Binder design review: a TetR family transcriptional regulator

The target was a TetR family transcriptional regulator from Patulibacter.

Target sequence: MLKNGSPQGRRPDQLPAGRHGLPREAVVRNQQQRILRAVIDVTSVAGYGEMSVEDIISTAGVSRRTFYDHYTNKEAAFLAAYDDAVGRLQDDVRAAFDSADDVIARTTASLTVLIDRLASDPAMAEMCVVEVLAAGSEAVARRDDTMRRLATLIDDGVALLSGPANSLTAETIVGGIHEVIYARVLRGELDQLRDAIPDLVYAIFLPYAGPDGAAAARSSAVDAQVAQAAAR

Starting minibinder: MTDRERKTRALKLFIRLWDLQFALREAERRGAPPAEIERLRAQIAEVKRQLREIAASAGSGTPASRKFKELFRRLARFYFNQ

This is the structural model for those sequences.
Amino acid sequence: MLKNGSPQGRRPDQLPAGRHGLPREAVVRNQQQRILRAVIDVTSVAGYGEMSVEDIISTAGVSRRTFYDHYTNKEAAFLAAYDDAVGRLQDDVRAAFDSADDVIARTTASLTVLIDRLASDPAMAEMCVVEVLAAGSEAVARRDDTMRRLATLIDDGVALLSGPANSLTAETIVGGIHEVIYARVLRGELDQLRDAIPDLVYAIFLPYAGPDGAAAARSSAVDAQVAQAAAR
Amino acid sequence: MTDRERKTRALKLFIRLWDLQFALREAERRGAPPAEIERLRAQIAEVKRQLREIAASAGSGTPASRKFKELFRRLARFYFNQ
Repeated sequence: MLKNGSPQGRRPDQLPAGRHGLPREAVVRNQQQRILRAVIDVTSVAGYGEMSVEDIISTAGVSRRTFYDHYTNKEAAFLAAYDDAVGRLQDDVRAAFDSADDVIARTTASLTVLIDRLASDPAMAEMCVVEVLAAGSEAVARRDDTMRRLATLIDDGVALLSGPANSLTAETIVGGIHEVIYARVLRGELDQLRDAIPDLVYAIFLPYAGPDGAAAARSSAVDAQVAQAAAR
Repeated sequence: MTDRERKTRALKLFIRLWDLQFALREAERRGAPPAEIERLRAQIAEVKRQLREIAASAGSGTPASRKFKELFRRLARFYFNQ
């Protein structure tokens, strides 16, 4: 049996390269991923302000030296964890968006993946949606960039087909969806948003397609959820 | 065990679980011998057992025990589905 950290005198499978026969590159990548995961978990449990480097290294099973080999301080580690988690989430949302041909299906698939990923990892959701706002001006700037990229995705997918739209429409929609998600993360109720996806689709399409178009989009989202549940 | 100690131990065990799961995926990818695969699976099962034992040890219904169980459930949602 192995531990991630090495009490001295343990097996040849400790912190130096060679643990379980893994190459050194894989060991370093694993250490980085353990540190970033520890940031997520500690931030979720204690909040950003109470998080310390000692908490992170103890949780990750790495030395203080190993931590500082990767990150200057807790702020840098938090930003790295945020960027890694959000980057993976954005890749998944983009893939879902690209998986369908029509704008309603793209929107429904994107929202479904977003909500599923956040609900499946509540600690990550808390870090990305809530704790980022407490982590200083650079973290807030990263969060603002994330929101802007999501607004651009909506503009690219909807405005090309819906006629003239202004930049505030997509920004307003992204802000509204964020607030709905934020409230549910705070309450631990994010999995309940899955039932609300058709209502979110309605809200997204209303300014672009009017009430009749939004109602049609909502109906299509309901049908997609029914089909997905039947395929289980 | 105090609630602080319970929390610290659980956090360490969750990361260890994740590390073992990574090691298992790597061993499977390179076609490791069945005995190595079985050993890794046994280690994963033992860590999961220890985690469940920690959660059960908190179970008296005090406000602190309820908060710990909520945090545990939040973390376990990710780690047990890897």

Every structure here was computed, and every statement about binding is a prediction from a modeled interface, not a measurement.

The first mutant, K7Q+L75M, ranked higher than the starting design. On the binder's first helix, Q7 rested against target V45 as the lysine had. On its third helix, M75 kept the leucine's contact with target D41 and also reached A123, perhaps through its longer, more flexible side chain. As the pose shifted, binder D19 gained packing against target R34, while binder R74 lost its salt bridge to target E126. Both swaps were carried into the parent sequence.

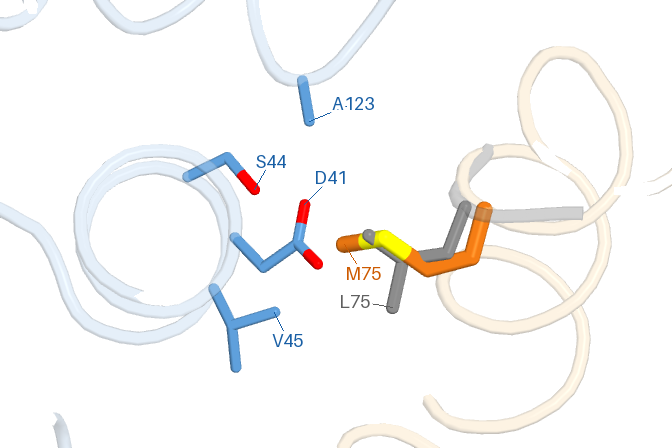
L75M beside target D41, S44, V45 and A123, with the old side chain gray, the new one orange and target residues blue. The close-ups each come from a single predicted structure, whose polar contacts are dashed; the description keeps to bonds found in a majority of the models.

L11I+R74E ranked far lower, and no reliable pose emerged. In the parent sequence, binder L11 on the first helix touched target V45, and binder R74 lay against target P122. A glutamate at 74 may have been repelled by nearby target E126, though the isoleucine could also have contributed.

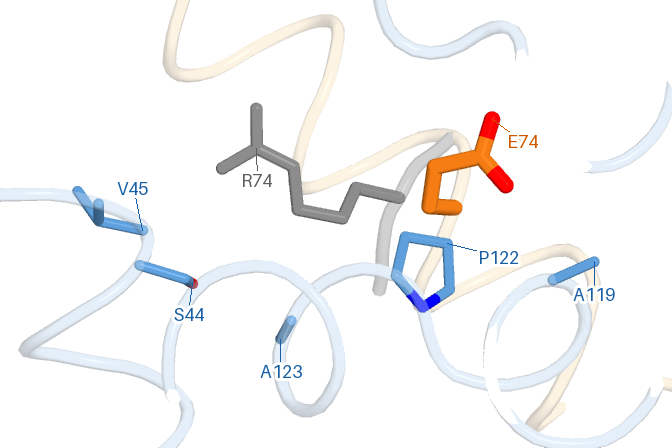
R74E laid onto the earlier pose, with target S44, V45, A119, P122 and A123.

Predicted binding was much weaker for D19E+F78L, which could not be placed with confidence. Binder D19 had formed a salt bridge with target R34, and binder F78, on the third helix, had packed against target R37 and D121. Glutamate kept the charge but added length, while leucine gave up a flat ring suited to lying against arginine. Either could have spoiled the fit.

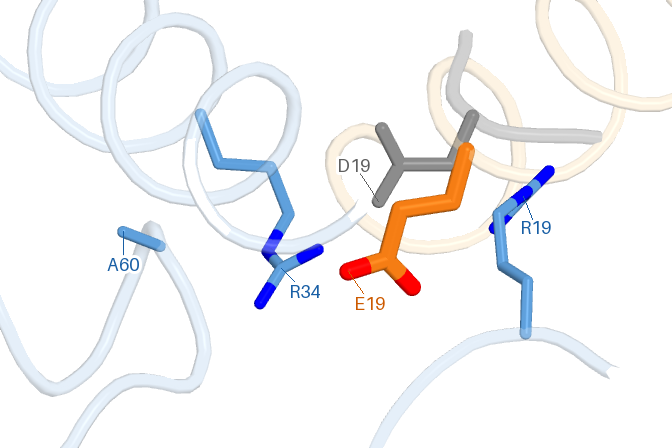
D19E overlaid on the earlier pose, near target R19, R34 and A60.

F78V+Y79W also ranked far below the parent sequence, with no trustworthy pose. Binder Y79 had packed against and hydrogen bonded to target R37 and D41, next to F78. Valine was probably too short to replace the phenyl ring, and tryptophan may have been too bulky to keep the tyrosine's polar contacts.

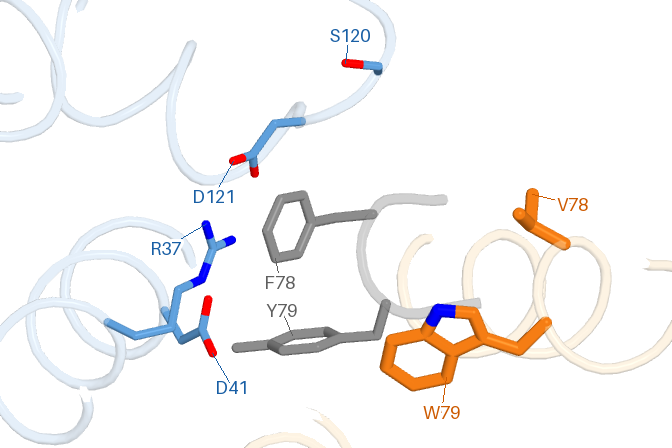
F78V+Y79W superimposed on the earlier pose, with target R37, D41, S120 and D121.

With M75G+Y79H, predicted binding became much weaker and the binder docked differently. Both positions had met target D41, but G75 now made no lasting contact and H79 only grazed target R187. Glycine removes a side chain's packing and tends to destabilize helices, so it was a plausible cause, although the pair did not isolate it.

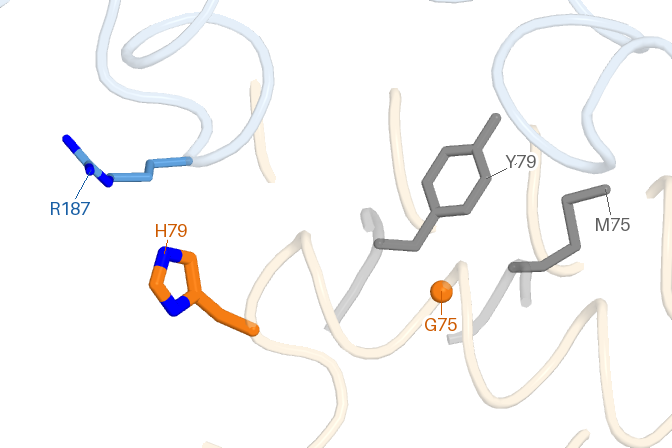
M75G+Y79H near target R187, with the old binder laid onto the new pose.

L11I+F78L ranked far lower. In a different pose, binder I11 lay against target V42, A46 and D55 instead of V45, and L78 had no stable partner in place of R37 and D121. Both side chains were still hydrophobic, which suggested that shape mattered at one or both positions.

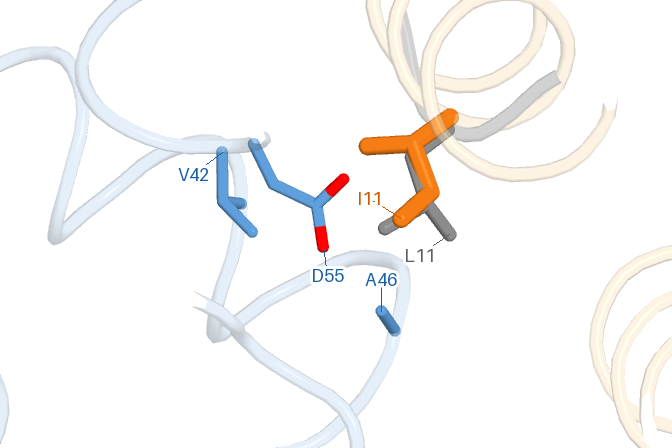
L11I with target V42, A46 and D55, the old binder overlaid on the new pose.

M75H+F78Q brought much weaker predicted binding. The binder settled in another orientation, where H75 left target D41 and A123 to pack on V45 and hydrogen bond to its backbone. Q78 held no consistent contact. Making both residues polar probably removed nonpolar surface that had seated the third helix.

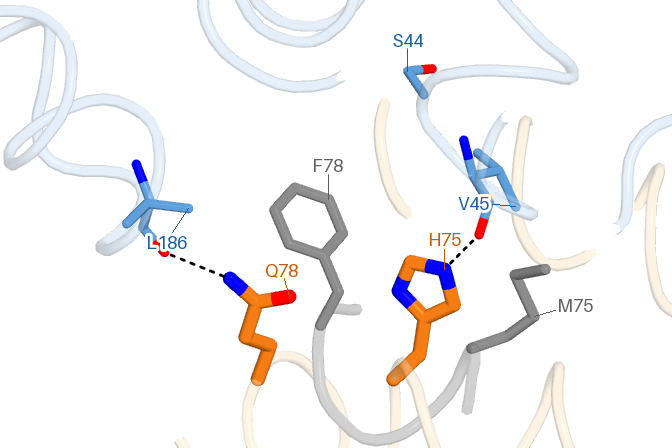
M75H+F78Q with target S44, V45 and L186, the old binder superimposed on the new pose.

W18Y+Y79H ranked higher. On the first helix, Y18 covered target Q33 and R37 as the tryptophan had. H79 still packed on target R37 and hydrogen bonded to D41, though the tyrosine's hydrogen bond to R37 and packing on D41 were gone. The smaller rings may have let the helices settle closer: the pose shifted, binder I15 gained contact with target A38 and A60, and binder D19 hydrogen bonded to target N30. Histidine was thus acceptable at 79, pointing to glycine as the likelier problem in M75G+Y79H. Both swaps joined the parent sequence.

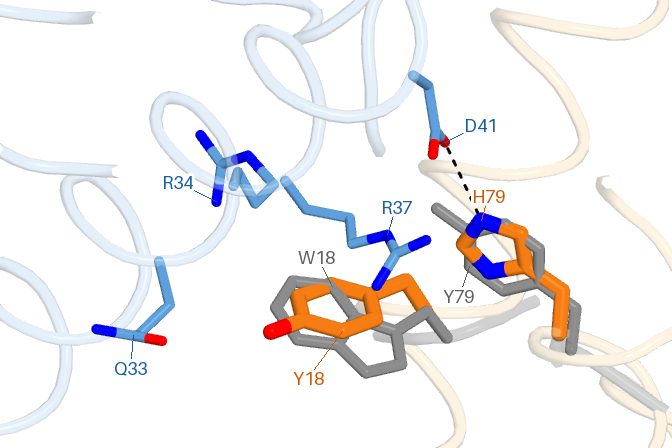
W18Y+Y79H alongside target Q33, R34, R37 and D41.

Predicted binding was weaker for I15N+A23F. Binder I15 had nestled among target R34, R37, A38, T59 and A60. Asparagine kept R34 and A60 and hydrogen bonded to the T59 backbone, but lost the other packing. Farther along the first helix, F23 reached target L22, where alanine had only brushed target R19. The pose shifted, and although binder L11 and Y18 gained contacts, Q7 and L11 both left target V45. The new contacts apparently did not repay the lost nonpolar packing.

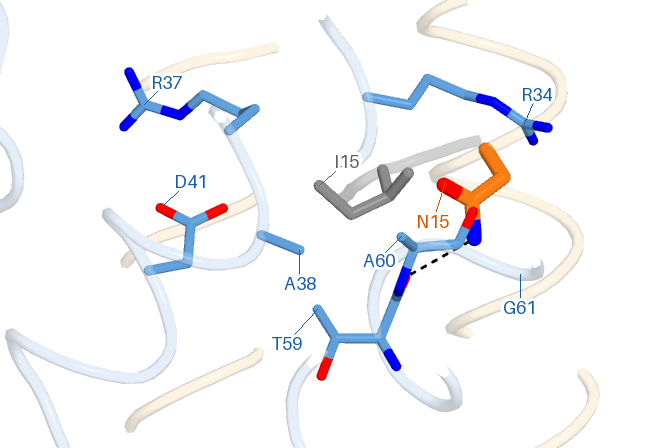
I15N among target R34, R37, A38, D41, T59, A60 and G61.

Q7V+R74L fell far lower in rank and had no dependable pose. Binder Q7 had touched target V45, while binder R74 had hydrogen bonded to target S44 and packed on P122. Leucine could offer neither that hydrogen bond nor a positive charge, a likely cost, although valine's low helix preference may have added to it.

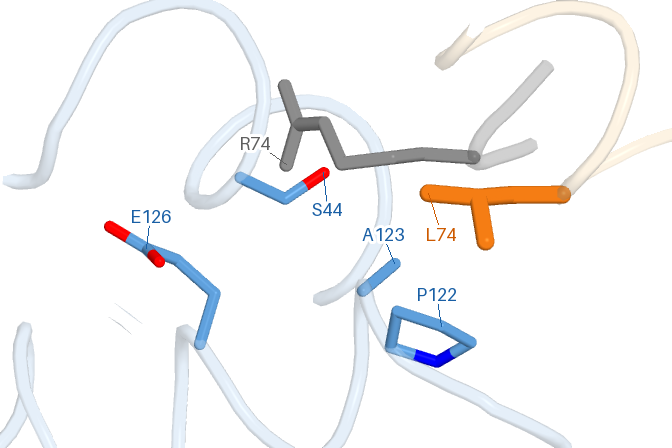
R74L beside target S44, P122, A123 and E126.

For A23S+M75F, predicted binding was much weaker and the placement uncertain. Binder A23 had scarcely met target R19, whereas M75 sat against target D41 and A123. That made the phenylalanine the stronger suspect, since a rigid ring may not fit where a flexible chain did.

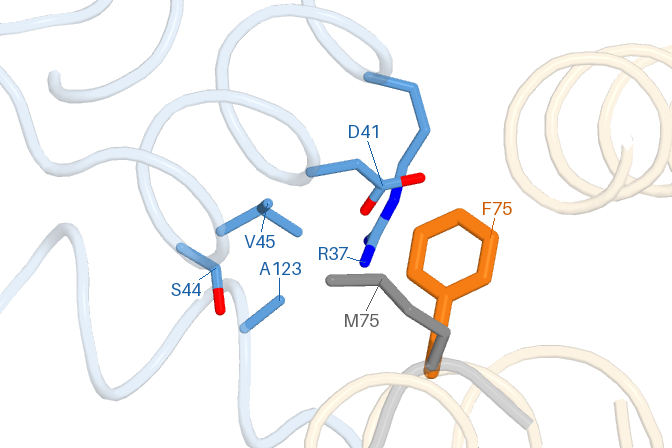
M75F laid onto the earlier pose, with target R37, D41, S44, V45 and A123.

Y18Q+D19W ranked far lower. The swaps removed the ring lying on target Q33 and R37, along with an aspartate that formed salt bridges to target R19 and R34 and a hydrogen bond to N30. The binder redocked, with Q18 hydrogen bonded to target S44 and touching A123, and W19 against target D121 and P122. Neither replacement seemed suited to the original arginine-rich patch.

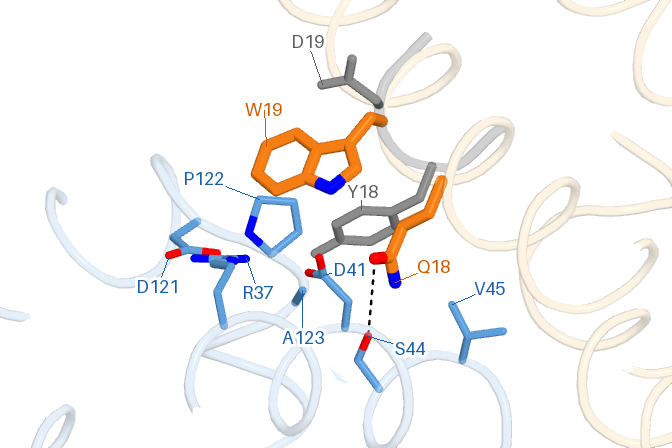
Y18Q+D19W with target R37, D41, S44, V45, D121, P122 and A123, the old binder laid onto the new pose.

Much weaker predicted binding followed M75Y+F78Y, with no convincing pose. Tyrosine at 75 again put a ring where methionine had met target D41 and A123. At 78 it added a hydroxyl to the ring lying against target R37 and D121. Crowding was possible at either site, so this did not show whether 78 alone could accept tyrosine.

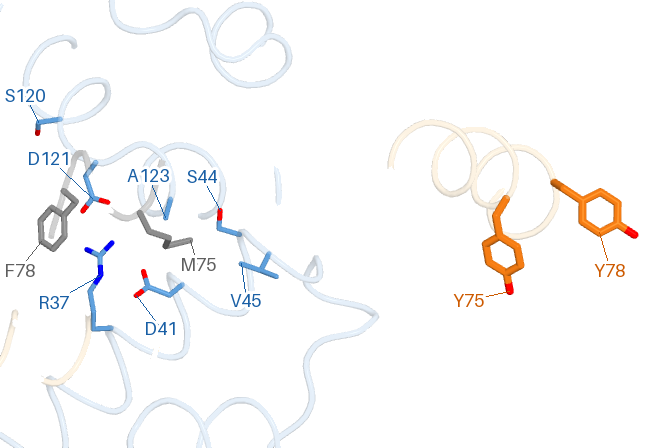
M75Y+F78Y overlaid on the earlier pose, with target R37, D41, S44, V45, S120, D121 and A123.

F78K+H79Y ranked well below the parent sequence, another large drop. In a changed pose, K78 left target R37 and D121 for a salt bridge with E126 and a hydrogen bond to the S44 backbone. Y79 found no steady contact to replace the histidine's hold on target R37 and D41. Since tyrosine had served at 79 earlier, losing F78 was the more likely cause.

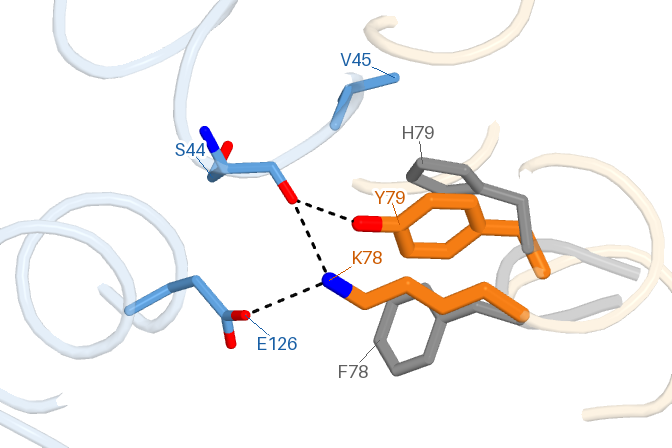
F78K+H79Y with target S44, V45 and E126, the old binder superimposed on the new pose.

Predicted binding was stronger for L71M+R74K. On the third helix, M71 packed against target V45 as leucine had. K74 kept the arginine's hydrogen bond to target S44 and its contact with P122, and added packing and a salt bridge with E126. Binder R77 also gained a hydrogen bond to the backbone of target A119. Lysine may have placed its charge better for E126, though methionine's share could not be separated. Both swaps were kept.

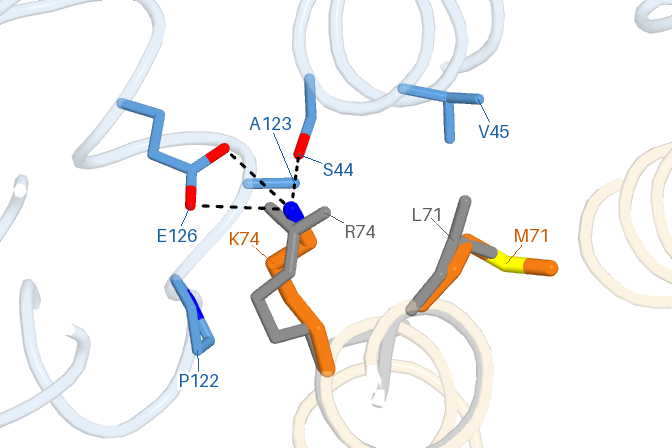
L71M+R74K beside target S44, V45, P122, A123 and E126.

That mutant was the best design overall. Carrying K7Q+W18Y+L71M+R74K+L75M+Y79H, it ranked far higher than the start and had a confidently predicted interface.

Final minibinder: MTDRERQTRALKLFIRLYDLQFALREAERRGAPPAEIERLRAQIAEVKRQLREIAASAGSGTPASRKFKEMFRKMARFHFNQ

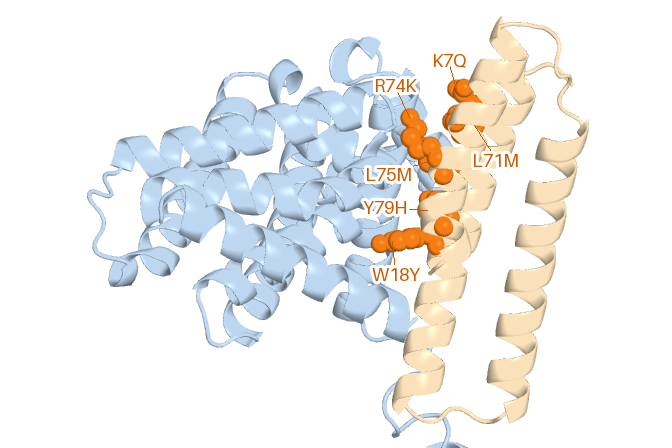
The whole final complex, target pale blue and binder pale orange, with side chains that differ from the start as orange spheres.

The predictions favored a binder holding this target with its first and third helices, though paired swaps left each position's preference an inference. On the first helix, they favored hydrophobic I15 between target A38, T59 and A60, an aromatic ring at 18 over target Q33 and R37, and aspartate at 19 facing target R19, N30 and R34. Binder Q7, L11 and M71 together covered target V45.

On the third helix, they favored a positive residue at 74 near target S44 and E126, a flexible nonpolar chain at 75 against target D41 and A123, phenylalanine at 78 against target R37 and D121, and a ring at 79, histidine or tyrosine, able to hydrogen bond to target D41. Binder R77 paired with target D191 but sat near the like charge of R194, and was never varied. The predictions argued against replacing F78, putting glycine or a ring at 75, removing the positive charge at 74, making 15 polar, or altering L11 or D19. Every gain came from fairly conservative swaps that kept the main contacts in place.